The target is the ribonuclease VapC from Aquificaceae: MKLLDTGVLLEFFSGSEEEVDRIDALFRDMEKQKEKLLVTEEVITEVVYFLEEVYGWEREVVGDVVSTILMDSLFSVENREVIQNAVKTYLRTRLSFMDCLKGAKAKKRKVKEVISYNRRFEKAGFRLVRP

The starting binder is a nanobody: QVQLQESGGGLEQAGDSLRLSCAASGLNFSYHAMGWFRQAPGKEREFVAYISARTGFSYYTNSVKGRFTISRDNAKNTVYLQMNSLKPEDTAVYYCARIARITRNITESDVHYWGQGTQVTVSS

Modelled complex:
């Protein structure tokens, strides 16, 4: 198993023709070797940040990128279930991906209340407790 | 080597329907957004539609919205364009495209790979 870094995923989805071709070939070689690529939670959050905030991609497309990473057996995604649930909330609401991730982790622990200034957490099914 | 091969073009009458297909090889098809562009005589190549890799999110240029439907079959490495209610203004060479960047205003500079194109001609 090899660690897959953020920059490689960003180039794969948004890079130059030549760089995308190199990464495509690398991924095919990994599949042929039956090698898995570790994608940590941090890498997912950084990919989302850059696509959304730096590259200005639409939320629906960013969610599709994360779904693509989640659905392929080449990628060993850390906290897969949590990230899957975060993407569903992200596509349904106007919460940031980080807030969706917080919410998904909280729900996994059966937490129903949030102390927050962000009323959008109610759209994710939390009862808001404002300081 | 990436290859995109369009098929299904032809001569149609206004109001008719036509389905274009694009077979892709040499790439990890299910990882990439795919789209269609077209080039009318004397005009620049313009965006028509795209479809996302996994969730099936699609987007259309205003002039085809409601008439055209983009779809894909990742098991067959194929993207389709169903064109209903054809108009003479739809007359163009249609190009399959592997799209690198999905922004609010998709242009030719956002495409990595092009097909060879298939002619669609719509008579009144």
């Amino acid at each position: 198993m090899k660690l897959l870094d953020t920059g490689v995923l960003l180039e794969f989805f948004s890079g130059s023709e030549e760089e995308v071709d190199r990464i495509d070939a690398l991924f095919r070689d990994m599949e042929k070797q039956k090698e898995k690529l570790l994608v940590t939670e941090e890498v997912i959050t950084e990919v989302v940040y850059f696509l959304e905030e730096v590259y200005g991609w639409e939320r629906e497309v960013v969610g599709d990128v994360v779904s693509t990473i989640l659905m392929d057996s080449l990628f060993s995604v850390e906290n897969r279930e949590v990230i899957q649930n975060a993407v569903k909330t992200y596509l349904r609401t106007r919460l940031s991906f980080m807030d969706c991730l917080k919410g998904a982790k909280a729900k996994k622990r059966k937490v129903k209340e949030v102390i927050s200034y962000n009323r959008r957490f109610e759209k994710a099914g939390f009862r808001l407790v404002r300081p | 080597q990436v290859q995109l091969q369009e098929s299904g073009g032809g001569l149609e009458q206004a109001g008719d329907s036509l389905r274009l297909s694009c077979a892709a090889s040499g790439l990890n098809f299910s990882y990439h957004a795919m789209g269609w562009f077209r080039q009318a005589p004397g005009k620049e190549r313009e965006f028509v539609a795209y479809i996302s890799a996994r969730t099936g999110f699609s987007y259309y240029t205003n002039s085809v919205k409601g008439r055209f439907t983009i779809s894909r079959d990742n098991a067959k490495n194929t993207v389709y364009l169903q064109m209903n209610s054809l108009k003479p203004e739809d007359t163009a060479v249609y190009y399959c495209a592997r799209i690198a960047r999905i922004t609010r205003n998709i242009t030719e500079s956002d495409v990595h790979y092009w097909g060879q194109g298939t002619q669609v001609t719509v008579s009144s």

The site is mostly helical and rich in acidic residues. The binder's CDR1 loop lies against target F12, D24 and D72, CDR2 gathers around D64, and CDR3 reaches E17, D21, E58 and V61. Numbering is sequential along each chain rather than by an antibody scheme. All structures and effects on binding here are computational predictions, not measurements. Each step edits the parent sequence, meaning the best design so far.

## Step 1: Three loops

What follows from Y31R, H32M, T55Y and R98Y together? Binder Y31 and H32 rest on target F12 and hydrogen-bond to D72 and D24 respectively. T55 bonds to target D64, and R98 grazes V20.

Predicted affinity is far lower. The nanobody has no reliable placement, and blame cannot be divided among the edits.

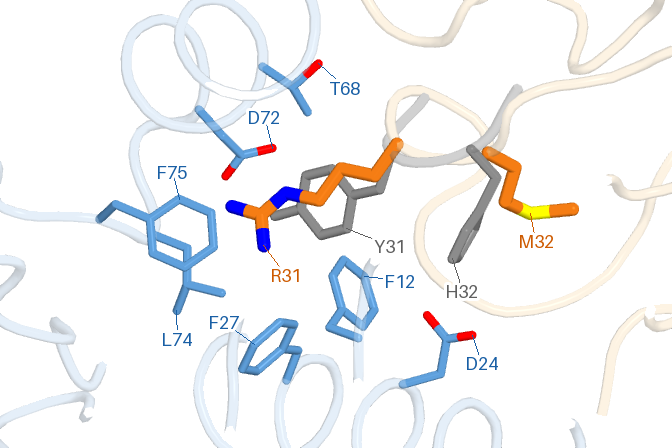
Y31R and H32M, overlaid on the earlier pose near target F12, D24 and D72, with old side chains gray, new ones orange and target residues blue. Only one of the repeated predictions is pictured each time, with dashes for its possible hydrogen bonds; some don't hold up in repeat predictions, and the text doesn't count them.

## Step 2: Along CDR3

How do R98Y, R101P, H112R and Y113F fare? Both original arginines only skim the target. Binder H112 hydrogen-bonds to the backbone of target G15 and E17, and Y113 bonds to D21.

The variant comes out behind in the prediction, with an uncertain pose. Phenylalanine lacks tyrosine's hydroxyl and proline restricts the backbone, so either might contribute.

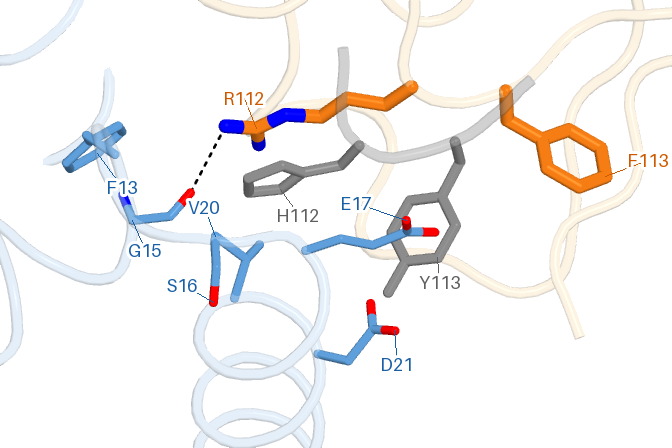
H112R and Y113F near target G15, E17 and D21.

## Step 3: Position 54

Binder R54 lies against target T68 and M71, and its backbone bonds to D64. What does R54Q do?

The modelled interface improves, and R54Q enters the parent sequence. Glutamine keeps the backbone bond and sits against target S67 and T68. Arginine formed no salt bridge here, so its charge may be dispensable, though the contacts do not explain the gain.

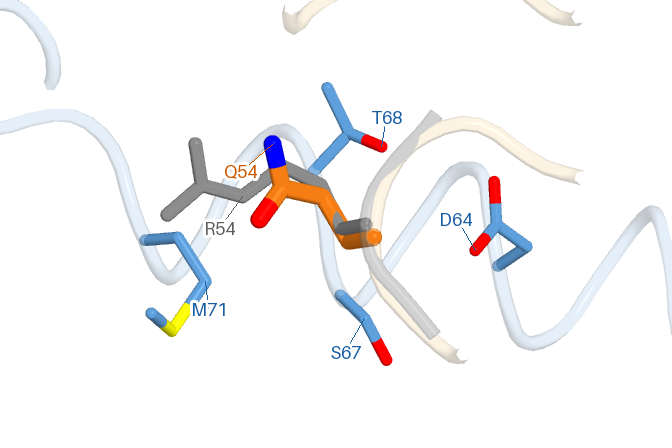
R54Q beside target D64, S67, T68 and M71.

## Step 4: Less polar side chains

Binder N28 hydrogen-bonds to target D24, Q54 contacts S67 and T68, A100 brushes F13, and H112 covers S16, E17 and V20. Where do N28T, Q54L, A100L and H112I lead?

By the model, this design is much less likely to bind, and no dependable pose emerges. Greasier side chains may suit this polar surface poorly, but no edit is isolated.

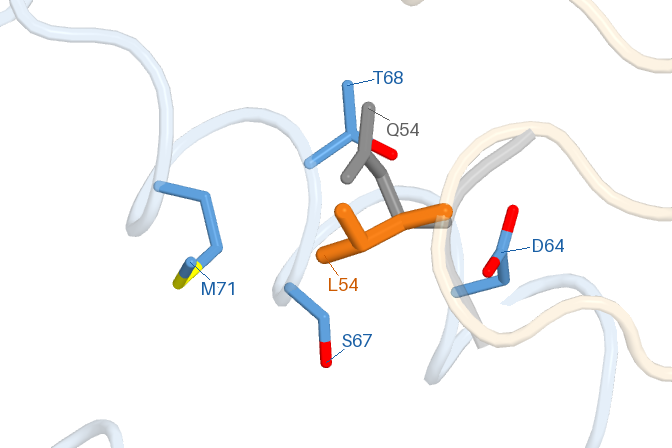
Q54L beside target D64, S67, T68 and M71.

## Step 5: Positions 30 and 56

Binder S30 just reaches target T68, and G56 just reaches D64. What comes of enlarging them with S30I and G56K?

Predicted affinity drops. Both new residues remain marginal contacts, and the lysine makes no salt bridge, although binder Y50 now meets target V61. Losing glycine's flexibility might strain CDR2, but the contacts leave the cause open.

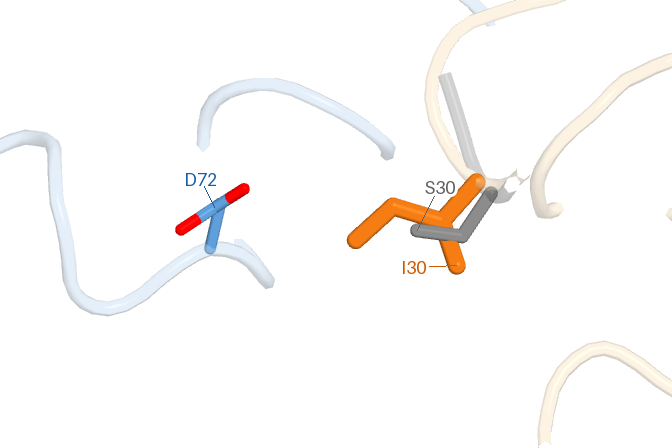
S30I near target D72.

## Step 6: Position 98

Binder R98 makes only glancing contact with target F12 and V20. What happens with R98Y alone?

The modelled interface deteriorates sharply, leaving no trustworthy pose. The arginine may support CDR3's shape or complement the acidic surface. This edit could also have contributed in steps 1 and 2.

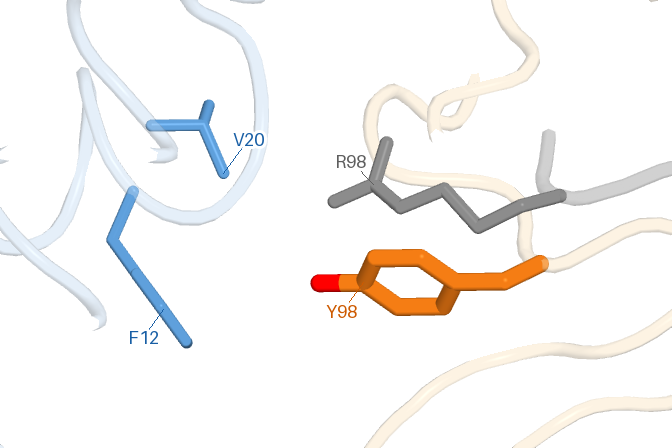
R98Y near target F12 and V20.

## Step 7: Positions 57 and 104

Binder F57 leans on target E60, while R104 forms a salt bridge with E58. How does the pair F57Y and R104G perform?

It comes out ahead in the prediction, and both edits are kept. Y57 covers target E60 and V61, and G104 has no lasting contact. Binder Y31 also reaches target M71, and H32 bonds to D24. Broader packing or a freer loop may outweigh the lost salt bridge, but neither edit can be credited alone.

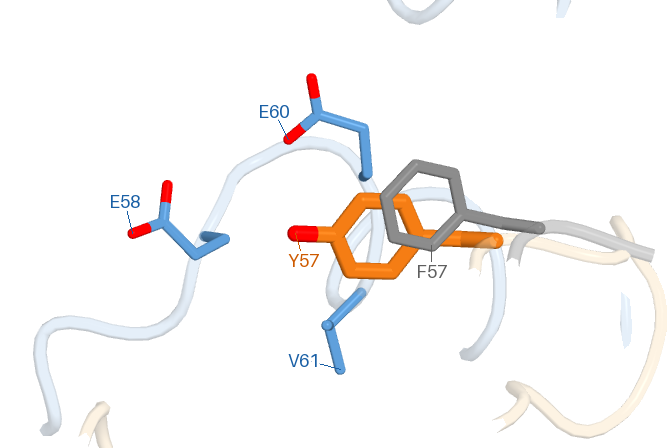
F57Y near target E58, E60 and V61.

## Step 8: Position 28

Binder N28 both touches and hydrogen-bonds to target D24. What is the effect of N28T by itself?

The design is less likely to bind, by the model. Threonine hardly reaches D24, and binder H32 loses its bond there too. In this parent sequence, the shorter reach of threonine's polar group probably matters.

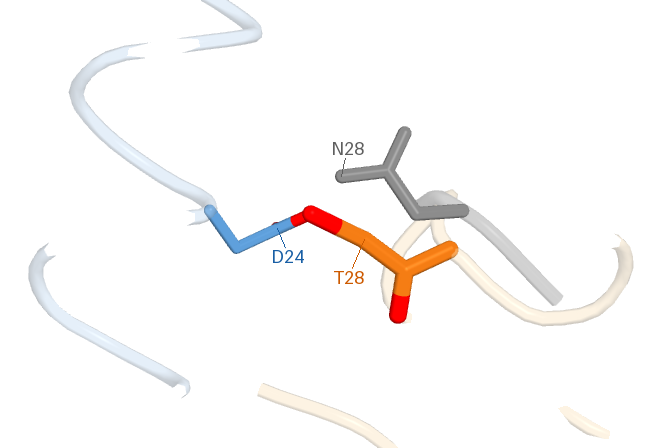
N28T beside target D24.

## Step 9: Moving the aromatics

Binder Y31 nestles among target F12, F27 and F75 and bonds to D72, while A100 skims F13. H112 bonds to the target backbone, and Y113 to D21. What results from Y31L, A100F, H112W and Y113K?

Predicted affinity is lower. Leucine retains most of the packing but cannot bond to D72, and F100 remains peripheral. W112 trades the backbone bonds for one to D21, while K113 has no stable contact. The lost polar contacts plausibly outweigh the new ones.

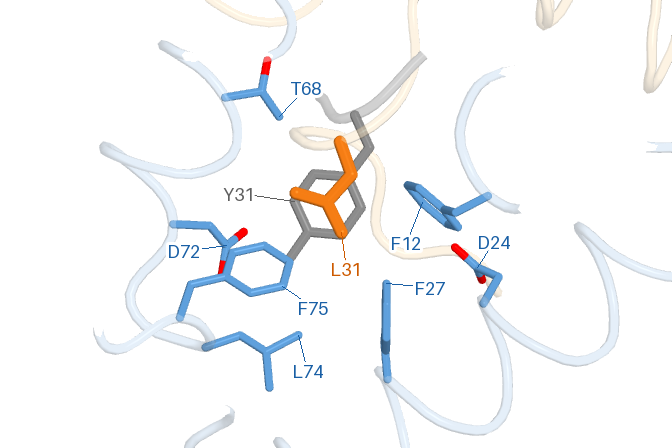
Y31L among target F12, F27, T68, D72 and F75.

## Step 10: Two isoleucines

Binder I99 has no regular target partner, whereas I102 touches target V61 and bonds through its backbone to W57. Do the conservative edits I99L and I102V matter?

Together they fall behind in the prediction. L99 stays off the target, and V102 keeps V61 but loses the bond, although binder T103 now touches W57. A shift in CDR3's shape may be responsible.

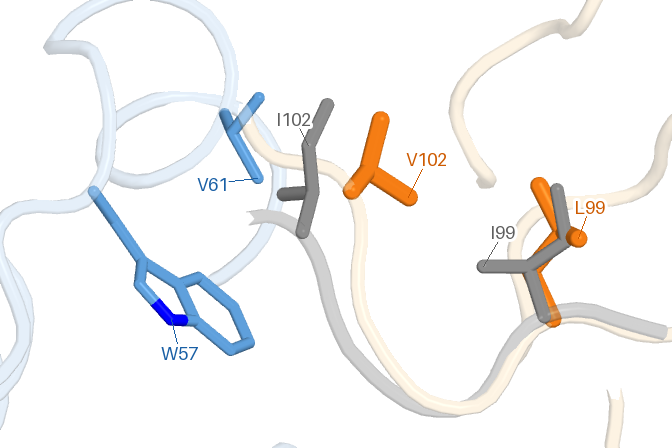
I102V and I99L with target W57 and V61.

## Step 11: Around CDR1 and CDR2

Binder Y31 and H32 share target F12, S52 hydrogen-bonds to D64, and T103 brushes W57. How does the design respond to Y31L, H32D, S52N and T103S?

Predicted affinity falls steeply, and the pose is unresolved. Aspartate near target D24 could be repelled, and asparagine might crowd D64, though neither is tested separately.

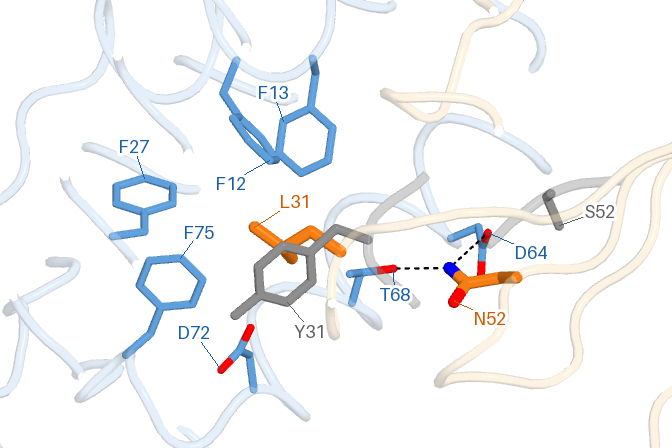
Y31L and S52N near target F12, F27, D64 and D72.

## Step 12: Position 112

Binder H112 lies over target S16, E17 and V20, bonding to the backbone of G15 and E17. What does H112E bring?

This variant comes out far behind in the prediction. Glutamate only grazes G15 and E17. It lacks histidine's ring and side-chain hydrogen-bond donor, and target E17 probably repels it.

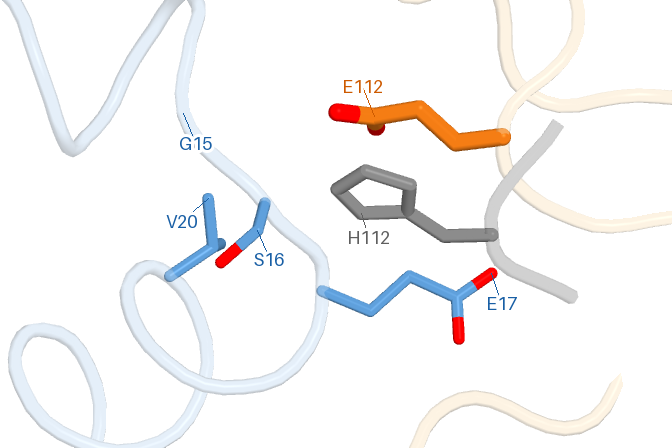
H112E near target G15, S16, E17 and V20.

## Step 13: CDR1 with CDR3

Binder N28 bonds to target D24, I102 contacts W57 and V61, and neither A33 nor V111 holds a steady contact. What happens when N28T, A33T, I102V and V111A are combined?

Predicted affinity is higher, and all four edits are carried forward. T28 bonds to target D24 and R28, T33 brushes V61, and A111 stays clear. V102 rests on target W57 and V61 and forms a backbone-to-backbone bond with E58. Binder R98, G104 and Y113 gain hydrogen bonds too, while H32 loses its bond to D24.

N28T and I102V both appeared in losing designs earlier, so their value seems to depend on their neighbors, perhaps through a resettling of the loops.

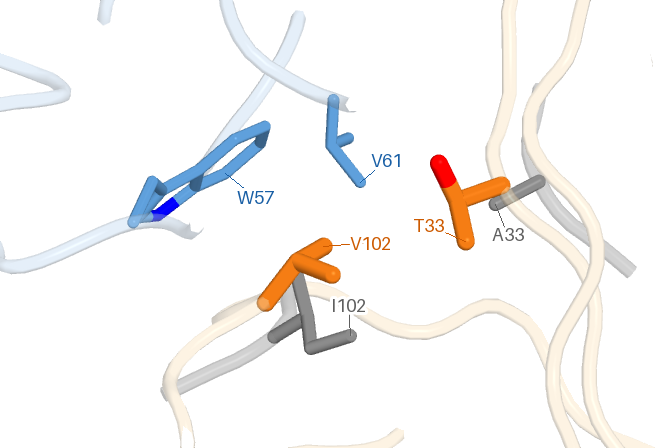
I102V and A33T near target W57 and V61.

## Step 14: Position 57

Binder Y57 spans target E60 and V61. How does Y57L compare?

The modelled interface deteriorates. Leucine keeps E60 but loses V61, despite a new bond from binder A100 to target S14. A broad ring likely covers this helix better.

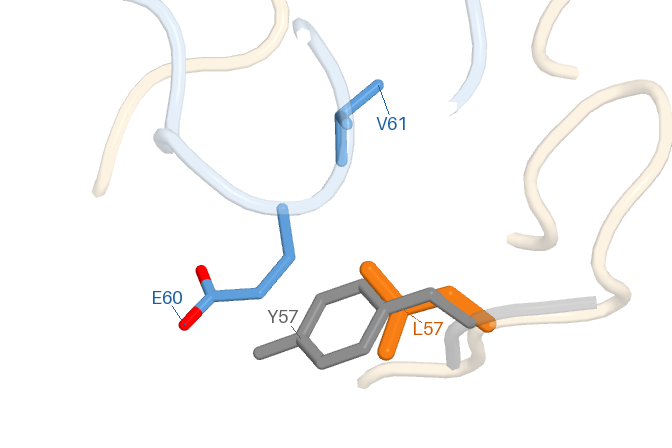
Y57L beside target E60 and V61.

## Step 15: Position 102

Binder V102 sits against target W57 and V61, with a backbone bond to E58. What changes with the similarly shaped threonine of V102T?

By the model, binding becomes less likely. Only the V61 contact remains, and binder G104 also loses its bond to E58. A hydroxyl probably suits this hydrophobic spot less well than a methyl.

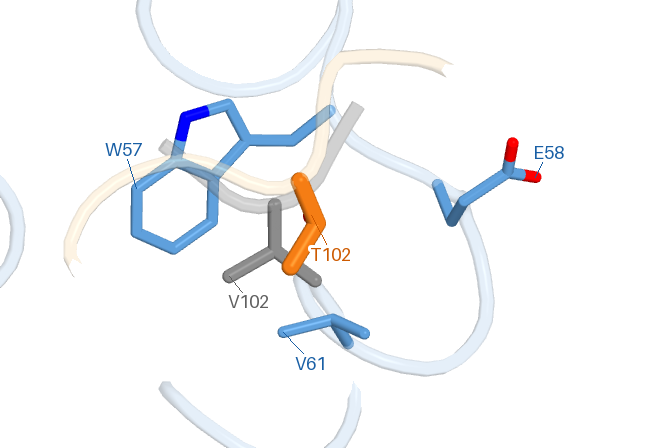
V102T near target W57, E58 and V61.

## What the predictions favor

The best design comes from step 13 and carries N28T, A33T, R54Q, F57Y, I102V, R104G and V111A. It is far ahead of the start in the prediction, with a confidently modelled interface: QVQLQESGGGLEQAGDSLRLSCAASGLTFSYHTMGWFRQAPGKEREFVAYISAQTGYSYYTNSVKGRFTISRDNAKNTVYLQMNSLKPEDTAVYYCARIARVTGNITESDAHYWGQGTQVTVSS

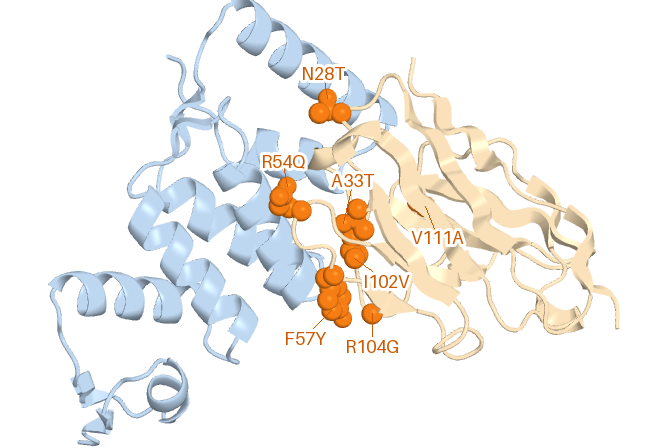
The final complex, with the target pale blue, the binder pale orange and side chains that differ from the start as orange spheres.

The predictions favor a binder that meets this target's acids with hydrogen bonds. Small hydroxyl side chains at binder positions 52 and 55 join the CDR2 backbone around target D64, with neutral Q54 alongside. Binder Y31 covers target F12 and bonds to D72, H32 also rests on F12, and Y113 bonds to D21. In the final combination, T28 bridges target D24 and R28.

Target V61 is best served by an aromatic ring at binder position 57 and a hydrophobic side chain at 102, which also meets target W57. The predictions also favor keeping binder R98, which ends up bonded to the target backbone, and H112 against target S16 and E17.

They disfavor tyrosine at binder position 98, glutamate at 112, leucine at 57 and threonine at 102. Extra positive charge is no sure benefit on this acidic surface, since both R54 and R104 disappear as the design improves.